Single substitutions in a minibinder designed against a fungal DOPA 4,5-dioxygenase

The target, DOPA 4,5-dioxygenase from Dikarya, has this sequence: MADPSLYTYPSPLKGYEDLPTLPDEKNDSGPNAKSYINPPSATKSSAYTQFPSPITNGTRGGFDIHIYFQQTSESQTTYAKQLHERIRREFPELRVYSLFERPIGPHPIGMFEVNVFTPEQFGAFVSWLVVWRGPLSALVHPNTGEDLRDHSQRATWLGQPFPLDLGLLRELTSKA

The starting design is a helical minibinder of 64 residues: RDLTEEELRIALELKRRFMELFEEAAEENGMTIDSFYAYIAENDPEFYDEFMRRLRELIRYLNR

Structure prediction before any mutation:
Amino acid sequence: MADPSLYTYPSPLKGYEDLPTLPDEKNDSGPNAKSYINPPSATKSSAYTQFPSPITNGTRGGFDIHIYFQQTSESQTTYAKQLHERIRREFPELRVYSLFERPIGPHPIGMFEVNVFTPEQFGAFVSWLVVWRGPLSALVHPNTGEDLRDHSQRATWLGQPFPLDLGLLRELTSKA
Amino acid sequence: RDLTEEELRIALELKRRFMELFEEAAEENGMTIDSFYAYIAENDPEFYDEFMRRLRELIRYLNR
């Protein structure tokens, strides 16, 4: 039987149910025109400095980014190698793994992996990657200790998504 | 297709060995399952290829 928890989500208002109704006022002019006037907060969200639970905040890395290329296409392989080099030059602080020119694990085509460790790195790298990924797709997934959920429910794609071999993750994360 | 008793035993043994090695790597070095697949594929490609073949056969058998 499929795991129903992969198809259900907690309310985004959990923990906020008893707060006063938000104001409906909007900005009249300037760069914020037509957007809501939000009540001020004494502190910024902790999400600016730490990944939200259950995403890890240690040396494991909060997110893995897998950049895919059709390894049988010379042009895609060349682009992937050039992008890999550019990432290493632009972001030497990130963990960047070797390119694989064949399927490895759940990944259906060639890919390489980059790890990001902080919200600042995530914001910088992901936005940069939107610009520089060219024809290549990227999978963005967190590390929470739930590998199957991280590669499915919690996955985000830049560009065309590819079907992952999730059976490999399901079998390895099951007991027995 | 059904696996023979020997094929099933081998697949389950390789799965167990792989997971033992992964759990050590995760505990000791913070390695992810993704990076561990890649690590084994680079450092012991013959084991990796046999493991992947057997694991995929096991998955198909269990899902029949």
């Amino acid at each position: 039987m499929a795991d129903p928890s992969l198809y259900t989500y907690p309310s985004p208002l959990k923990g906020y149910e008893d707060l006063p109704t938000l104001p409906d006022e909007k900005n009249d002019s300037g760069p914020n025109a037509k957007s809501y006037i939000n009540p001020p907060s004494a502190t910024k969200s902790s999400a600016y400095t730490q990944f939200p639970s259950p995403i890890t905040n240690g040396t494991r890395g909060g997110f893995d980014i897998h950049i895919y290329f059709q390894q049988t296409s010379e042009s895609q392989t060349t682009y992937a190698k050039q992008l890999h080099e550019r990432i290493r030059r632009e972001f030497p602080e990130l963990r960047v793994y070797s390119l694989f020119e064949r399927p490895i694990g759940p990944h259906p085509i060639g890919m390489f992996e980059v790890n990001v460790f902080t919200p600042e790195q995530f914001g910088a790298f992901v936005s940069w990657l939107v610009v520089w990924r060219g024809p290549l797709s990227a999978l963005v997934h967190p590390n929470t200790g739930e590998d199957l959920r991280d590669h499915s429910q919690r996955a985000t794609w830049l560009g065309q998504p590819f079907p992952l071999d999730l059976g490999l993750l399901r079998e390895l994360t099951s007991k027995a | 297709r059904d696996l023979t008793e020997e094929e099933l035993r081998i697949a389950l043994e390789l799965k167990r060995r792989f997971m033992e090695l992964f759990e050590e790597a995760a505990e000791e070095n913070g390695m992810t399952i993704d990076s561990f697949y890649a690590y084994i594929a680079e450092n012991d490609p013959e084991f990796y290829d046999e493991f992947m073949r057997r694991l995929r056969e096991l998955i198909r058998y269990l899902n029949r």

The site on the target centres on a polar pocket lined by His66, His107, His141 and His151, with the acidic Asp64 and Glu113 nearby. Around it lie a loop bearing Arg60, a loop running from Tyr97 to His107, and a helix presenting Leu168, Glu171 and Leu172. The binder's second helix sits over the pocket, while its first and third meet the target's helix. All structures and outcomes here come from computational prediction, with no laboratory measurement. Each round tests a substitution on the current lead, which is initially the starting design.

The first round tests Leu58→His in the third helix, and the variant is dropped, being predicted to bind worse. Leu58 only grazes the target's Glu171, yet with histidine the complex cannot be modelled confidently. So marginal a contact hardly explains this, and the leucine may instead support the binder's own fold.

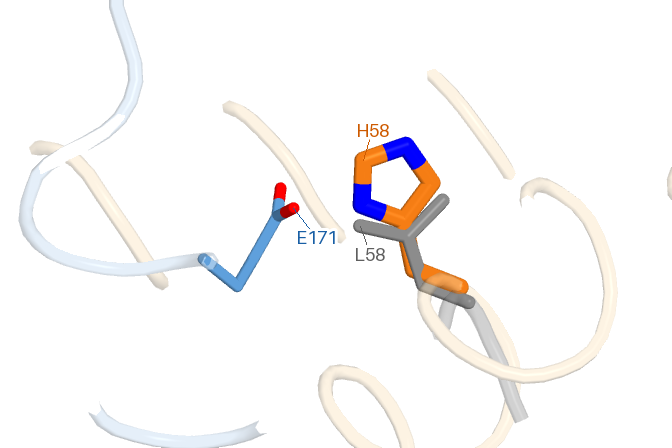
Leu58→His near the target's Glu171, with the old side chain in gray, the new one in orange and target residues in blue. Here and below, any dashes link polar atoms that lie close in one sampled model; the text follows the consensus of the predictions, so the two can differ.

Ile59→Gln, at the next position, is predicted to reduce affinity relative to the current lead. Ile59 rests against the target's Leu168 and Glu171, whereas the glutamine variant finds no reliable binding geometry. A polar amide is probably a poor cover for the leucine's hydrophobic surface, and isoleucine stays.

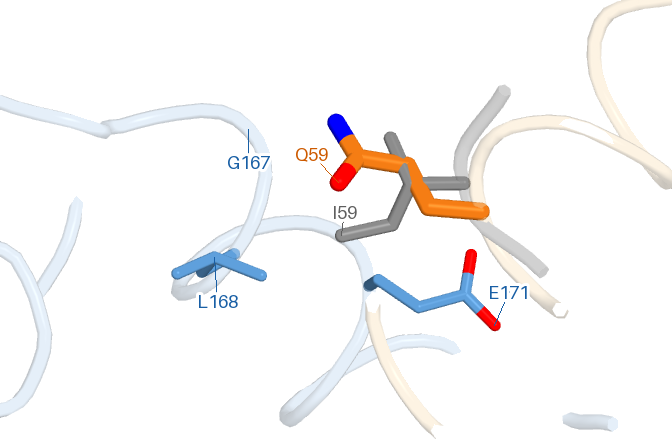
Ile59→Gln beside the target's Gly167, Leu168 and Glu171.

The modelled interaction of the Lys15→Gln variant, altered in the first helix, keeps about the strength of the current lead. Lys15 forms a salt bridge with the target's Glu171 and hydrogen bonds to the backbone of Glu171 and Ala176. Glutamine gives these up and leans on Leu172, which may compensate. With nothing gained, lysine is retained.

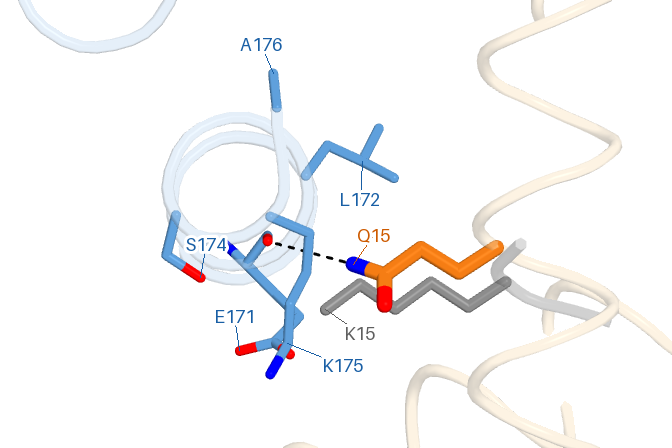
Lys15→Gln with the target's Glu171, Leu172 and Ala176.

The Thr32→Trp variant, altered in the loop before the second helix, is kept and is predicted to bind far better. Threonine touches only the target's Arg60. Tryptophan spreads across Thr56, Arg60 and Asn143 and hydrogen bonds to the backbone of Arg60 and Gly61, while the binder's Gly30 gains a backbone hydrogen bond to Arg60. The broad indole appears to fill space that threonine leaves open, anchoring the loop. This variant becomes the current lead.

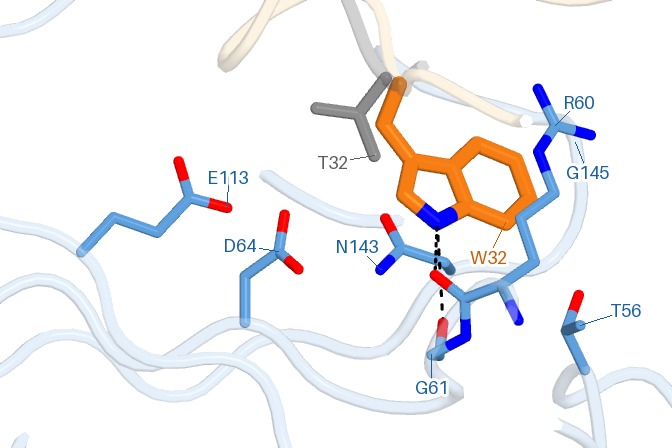
Thr32→Trp among the target's Thr56, Arg60, Gly61 and Asn143.

Ser35→Gln, in the second helix, is predicted to lower affinity and is set aside. Both side chains contact the target's Tyr97 and hydrogen bond to Glu113. Elsewhere some contacts form, but the binder loses those of Phe18 with Leu172, Gly30 with Arg60, and Trp32 with Thr56. The longer side chain may shift the binder out of its seat.

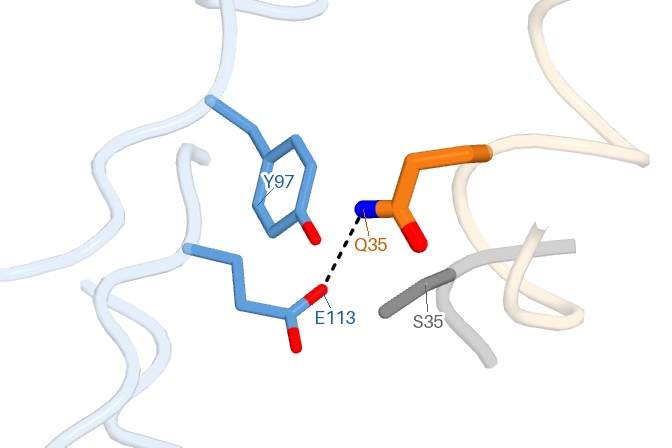
Ser35→Gln facing the target's Tyr97 and Glu113.

The interaction computed for Asp34→Asn, also in the second helix, loses strength against the current lead. Asp34 hydrogen bonds to the target's His66, His141 and His151, despite the like charge of nearby Asp64. Asparagine removes that repulsion but keeps only the bond to His151, and the binder's Trp32 loses its bond to Gly61. The thinner network probably outweighs the relief in this design, so aspartate stays.

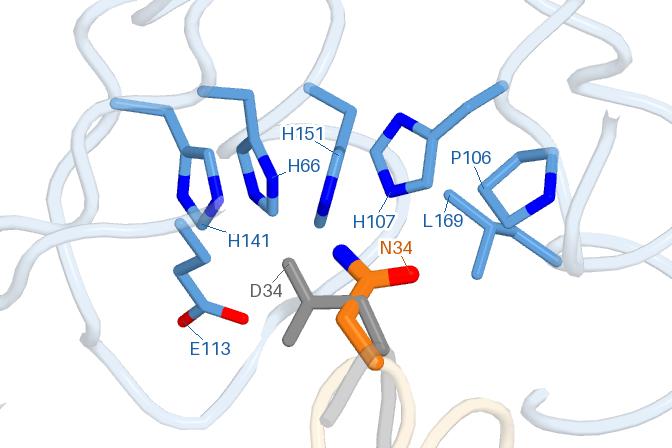
Asp34→Asn in the target's pocket of His66, His107, His141 and His151.

The Tyr48→Gln variant, altered in the third helix, is rejected, with much poorer predicted binding. Tyrosine lies against the target's Ile104 and hydrogen bonds to the backbone of Gly105, whereas glutamine only brushes this loop. It seems to lack both the flat surface and the reach of the phenol ring.

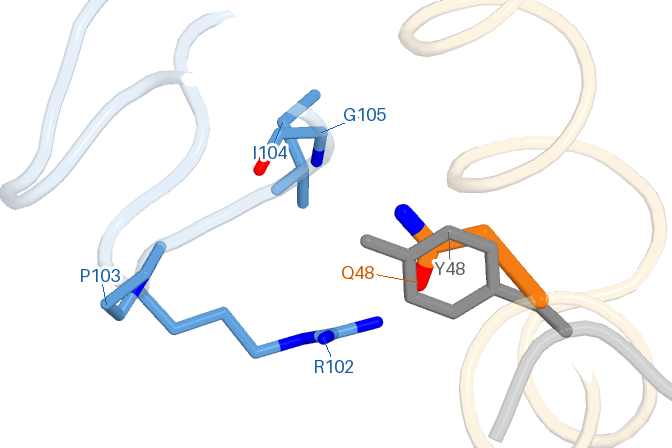
Tyr48→Gln along the target's Arg102, Ile104 and Gly105.

Leu55→Val, further along that helix, is predicted to preserve affinity. Leucine contacts the target's Leu168, Glu171 and Leu172, while the shorter valine scarcely reaches Leu168. A new hydrogen bond from the binder's Arg56 to the Gly105 backbone may offset the lost packing. The current lead is unchanged.

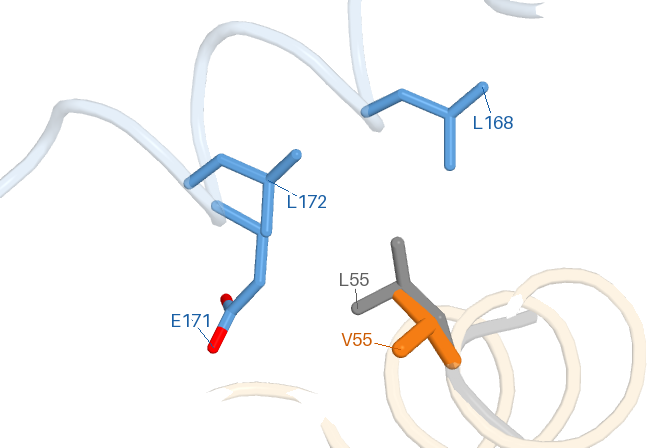
Leu55→Val opposite the target's Leu168, Glu171 and Leu172.

With Arg56→Lys, at the adjacent binder position, the modelled interaction keeps its strength. Arginine forms a salt bridge with the target's Asp165, and lysine keeps the charge but only skims Asp165 and Leu168. The bridge apparently contributes little, though arginine is retained.

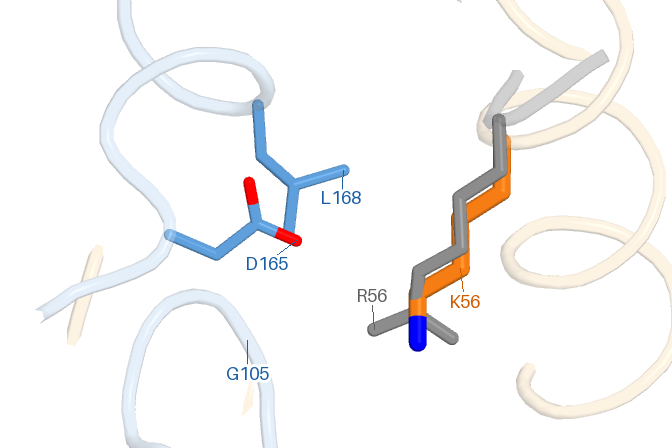
Arg56→Lys near the target's Asp165 and Leu168.

The Leu58→Ile variant is discarded, being predicted to bind far worse. Both isomers make only glancing contact with the target's Glu171, but the binder's Trp32 loses its bond to Gly61 and its Ser35 leaves Tyr97. Local contacts do not account for this. Together with the histidine result, it suggests that leucine's particular shape helps hold the binder's helices in place.

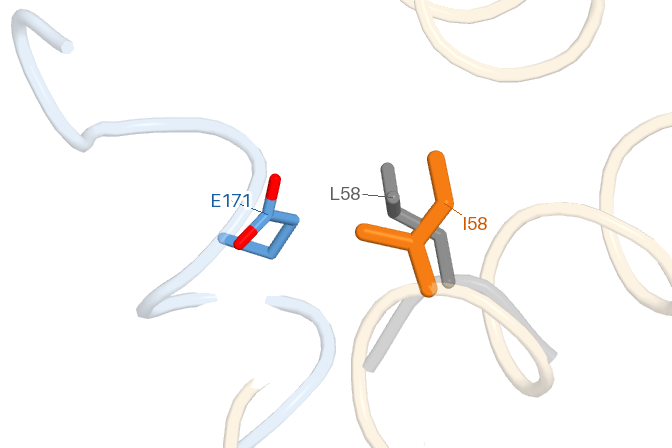
Leu58→Ile near the target's Glu171.

Lys15→Asn is predicted to reduce affinity and is not adopted. Asparagine loses lysine's bonds to the target's Glu171 and hardly reaches Leu172. The binder's Phe18, Met19 and Ile33 also part from Leu172, although Tyr37 gains contacts with Leu168. Since glutamine is tolerated without the salt bridge, the loosened packing around Leu172 is the likelier cause.

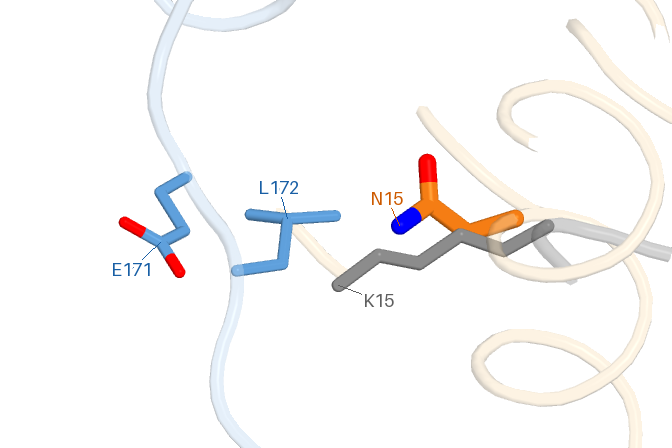
Lys15→Asn beside the target's Glu171 and Leu172.

The predicted interaction of the Phe51→Arg variant, altered in the third helix, loses a great deal of strength. Phe51 helps enclose the target's Leu172, and with arginine no dependable complex emerges. A charge is presumably costly in this hydrophobic cluster, so phenylalanine stays.

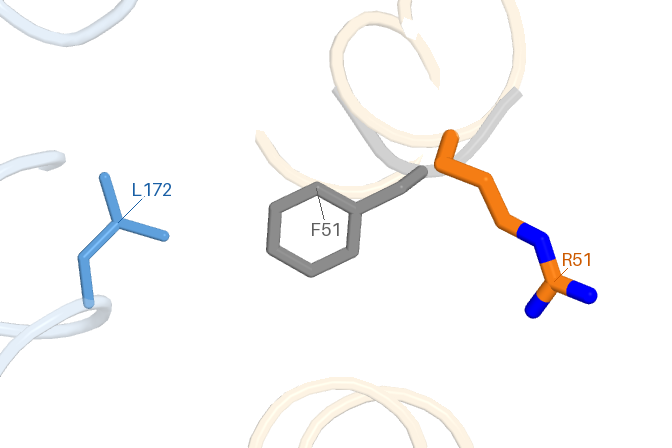
Phe51→Arg against the target's Leu172.

The Ala41→Glu variant, altered in the second helix, is dropped for poorer predicted binding. Glutamate keeps alanine's contact with the target's Ile104 and adds a salt bridge to Arg102. However, the binder's Trp32 loses its bond to Gly61 and its Ser35 leaves Tyr97. Accommodating the larger residue may displace the helix, costing more than the ion pair returns.

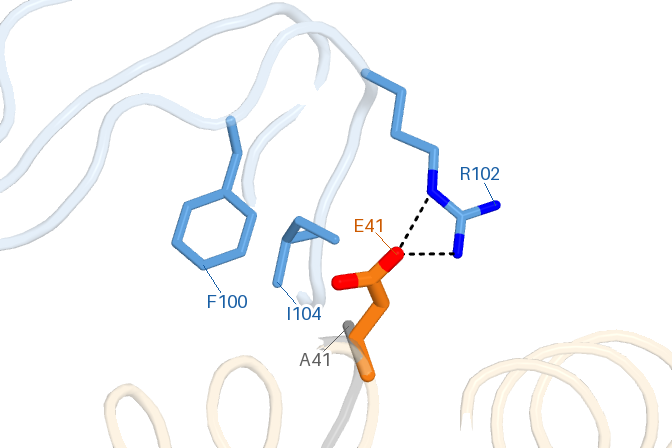
Ala41→Glu with the target's Phe100, Arg102 and Ile104.

Tyr37→Phe, in the same helix, is predicted to enhance affinity and becomes the current lead. Either ring contacts the target's Gly105, Pro106 and Leu172, and the binder's Arg56 now hydrogen bonds to the Gly105 backbone. The tyrosine hydroxyl has no hydrogen-bonding partner on the target, so removing it plausibly spares the cost of burying a polar group.

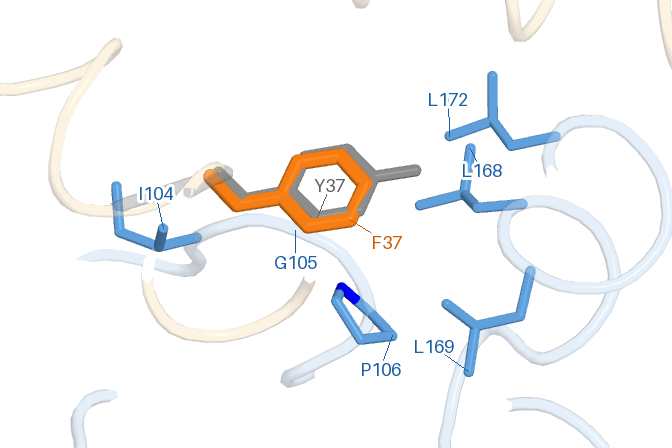
Tyr37→Phe among the target's Gly105, Pro106 and Leu172.

When Asp34→Asn is tried on this Phe37 background, the computed interaction keeps the strength of the current lead. Asparagine now maintains aspartate's hydrogen bonds to the target's His66, His141 and His151 and adds His107, although the binder's Ser35 loses its bond to Glu113. Read with the earlier attempt, this suggests that the histidine network matters more than the charge. Aspartate is retained.

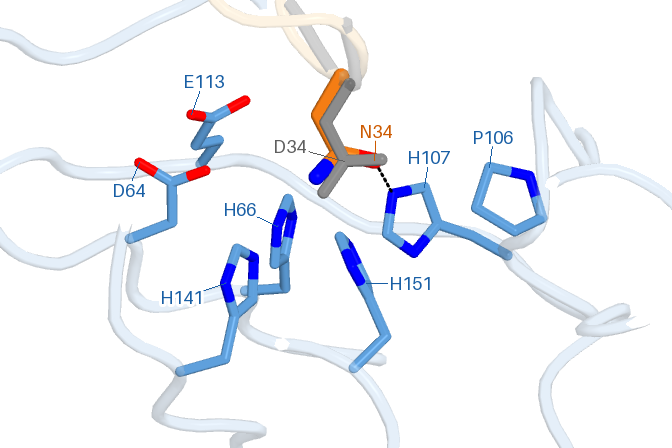
Asp34→Asn with the target's Asp64, His66, His107, His141 and His151.

The Lys15→Leu variant is rejected, being predicted to bind much worse. Leucine cannot reproduce lysine's polar bonds to the target's Glu171 and only brushes Leu172. The binder's Phe18 and Met19 again leave Leu172, and its Gly30 loses the bond to Arg60. The variants at this position together suggest that a long, polar side chain keeps the first helix seated.

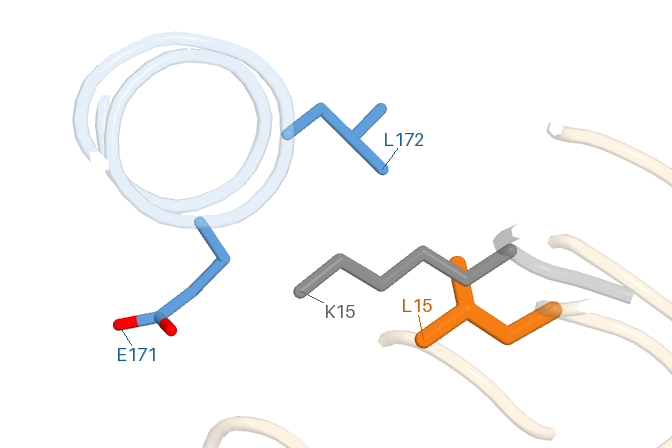
Lys15→Leu beside the target's Glu171 and Leu172.

Ala38→Gly, in the second helix, is predicted to improve affinity and is carried forward. Alanine presses against the target's Phe100, whereas glycine makes only faint contact with Phe100 and Ile104. No new contact explains the gain, and glycine usually destabilizes helices, but deleting the methyl group may relieve crowding against the target's loop.

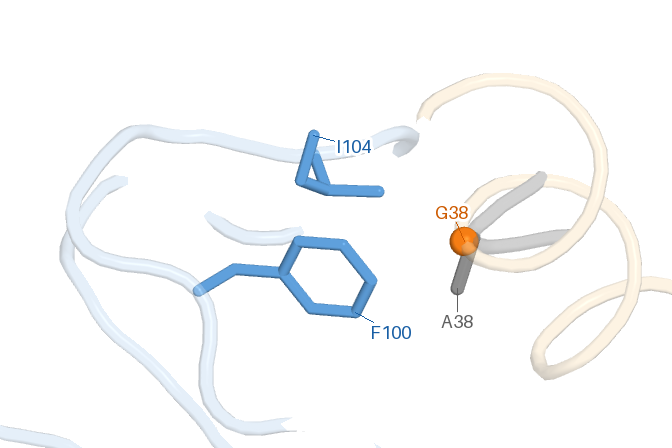
Ala38→Gly facing the target's Phe100 and Ile104.

The modelled interaction of the Asp49→Lys variant, altered in the third helix, holds level with the current lead. Aspartate forms a salt bridge with the target's Arg102, and lysine makes no persistent contact. Tolerance of a charge reversal suggests a peripheral, solvent-exposed pairing. The substitution is not adopted.

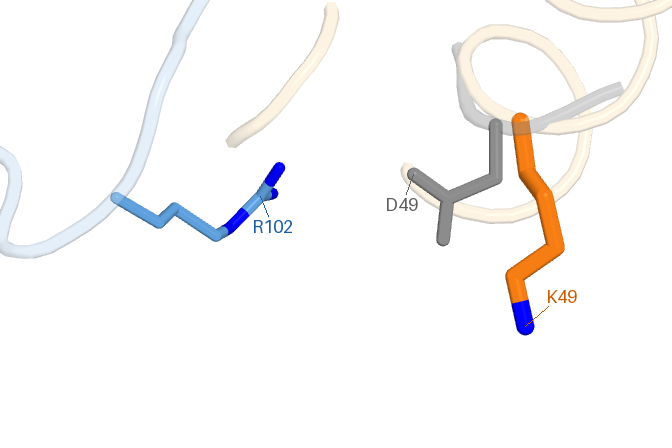
Asp49→Lys near the target's Arg102.

The Trp32→Gln variant is dropped, with weaker predicted binding. Glutamine keeps tryptophan's contacts with the target's Arg60 and Asn143, including the bond to the Arg60 backbone, and adds a hydrogen bond to Asn143. It loses Thr56 and Gly61, however, which suggests that polar bonding cannot replace the indole's breadth.

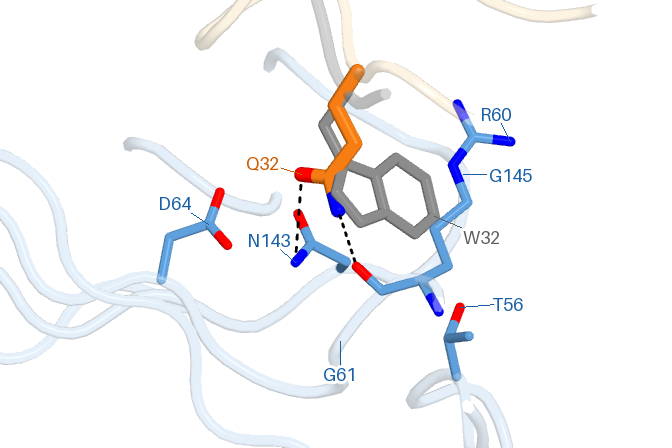
Trp32→Gln among the target's Thr56, Arg60, Gly61 and Asn143.

The best design overall carries Thr32→Trp + Tyr37→Phe + Ala38→Gly. It is predicted to bind far better than the starting design, through a confidently modelled interface.

Its sequence is: RDLTEEELRIALELKRRFMELFEEAAEENGMWIDSFFGYIAENDPEFYDEFMRRLRELIRYLNR

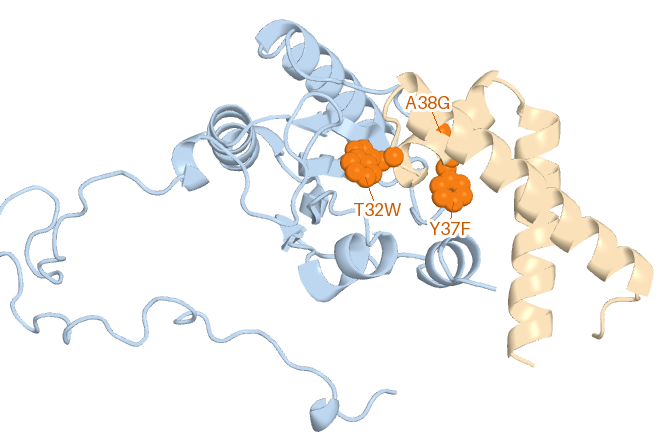
The final complex, with the target in pale blue, the binder in pale orange and the side chains that differ from the start as orange spheres.

Against this target, the predictions favor a broad aromatic residue at binder position 32, ideally tryptophan, bonded to the backbone of the target's Arg60 loop. The binder's second helix does best with aspartate at 34 engaging the pocket histidines, phenylalanine at 37, and small residues at 35, 38 and 41. Its third helix needs Tyr48 against the target's Ile104 and Gly105, hydrophobic residues at 51 and 59 over the target's Leu172 and Leu168, and leucine at 58. Binder position 15 prefers lysine or glutamine, while 49, 55 and 56 each tolerate the change tried. The predictions argue against polar or charged groups over the target's leucines, shorter or nonpolar residues at 15, and extra bulk at 35 or 41, even when it brings a new salt bridge.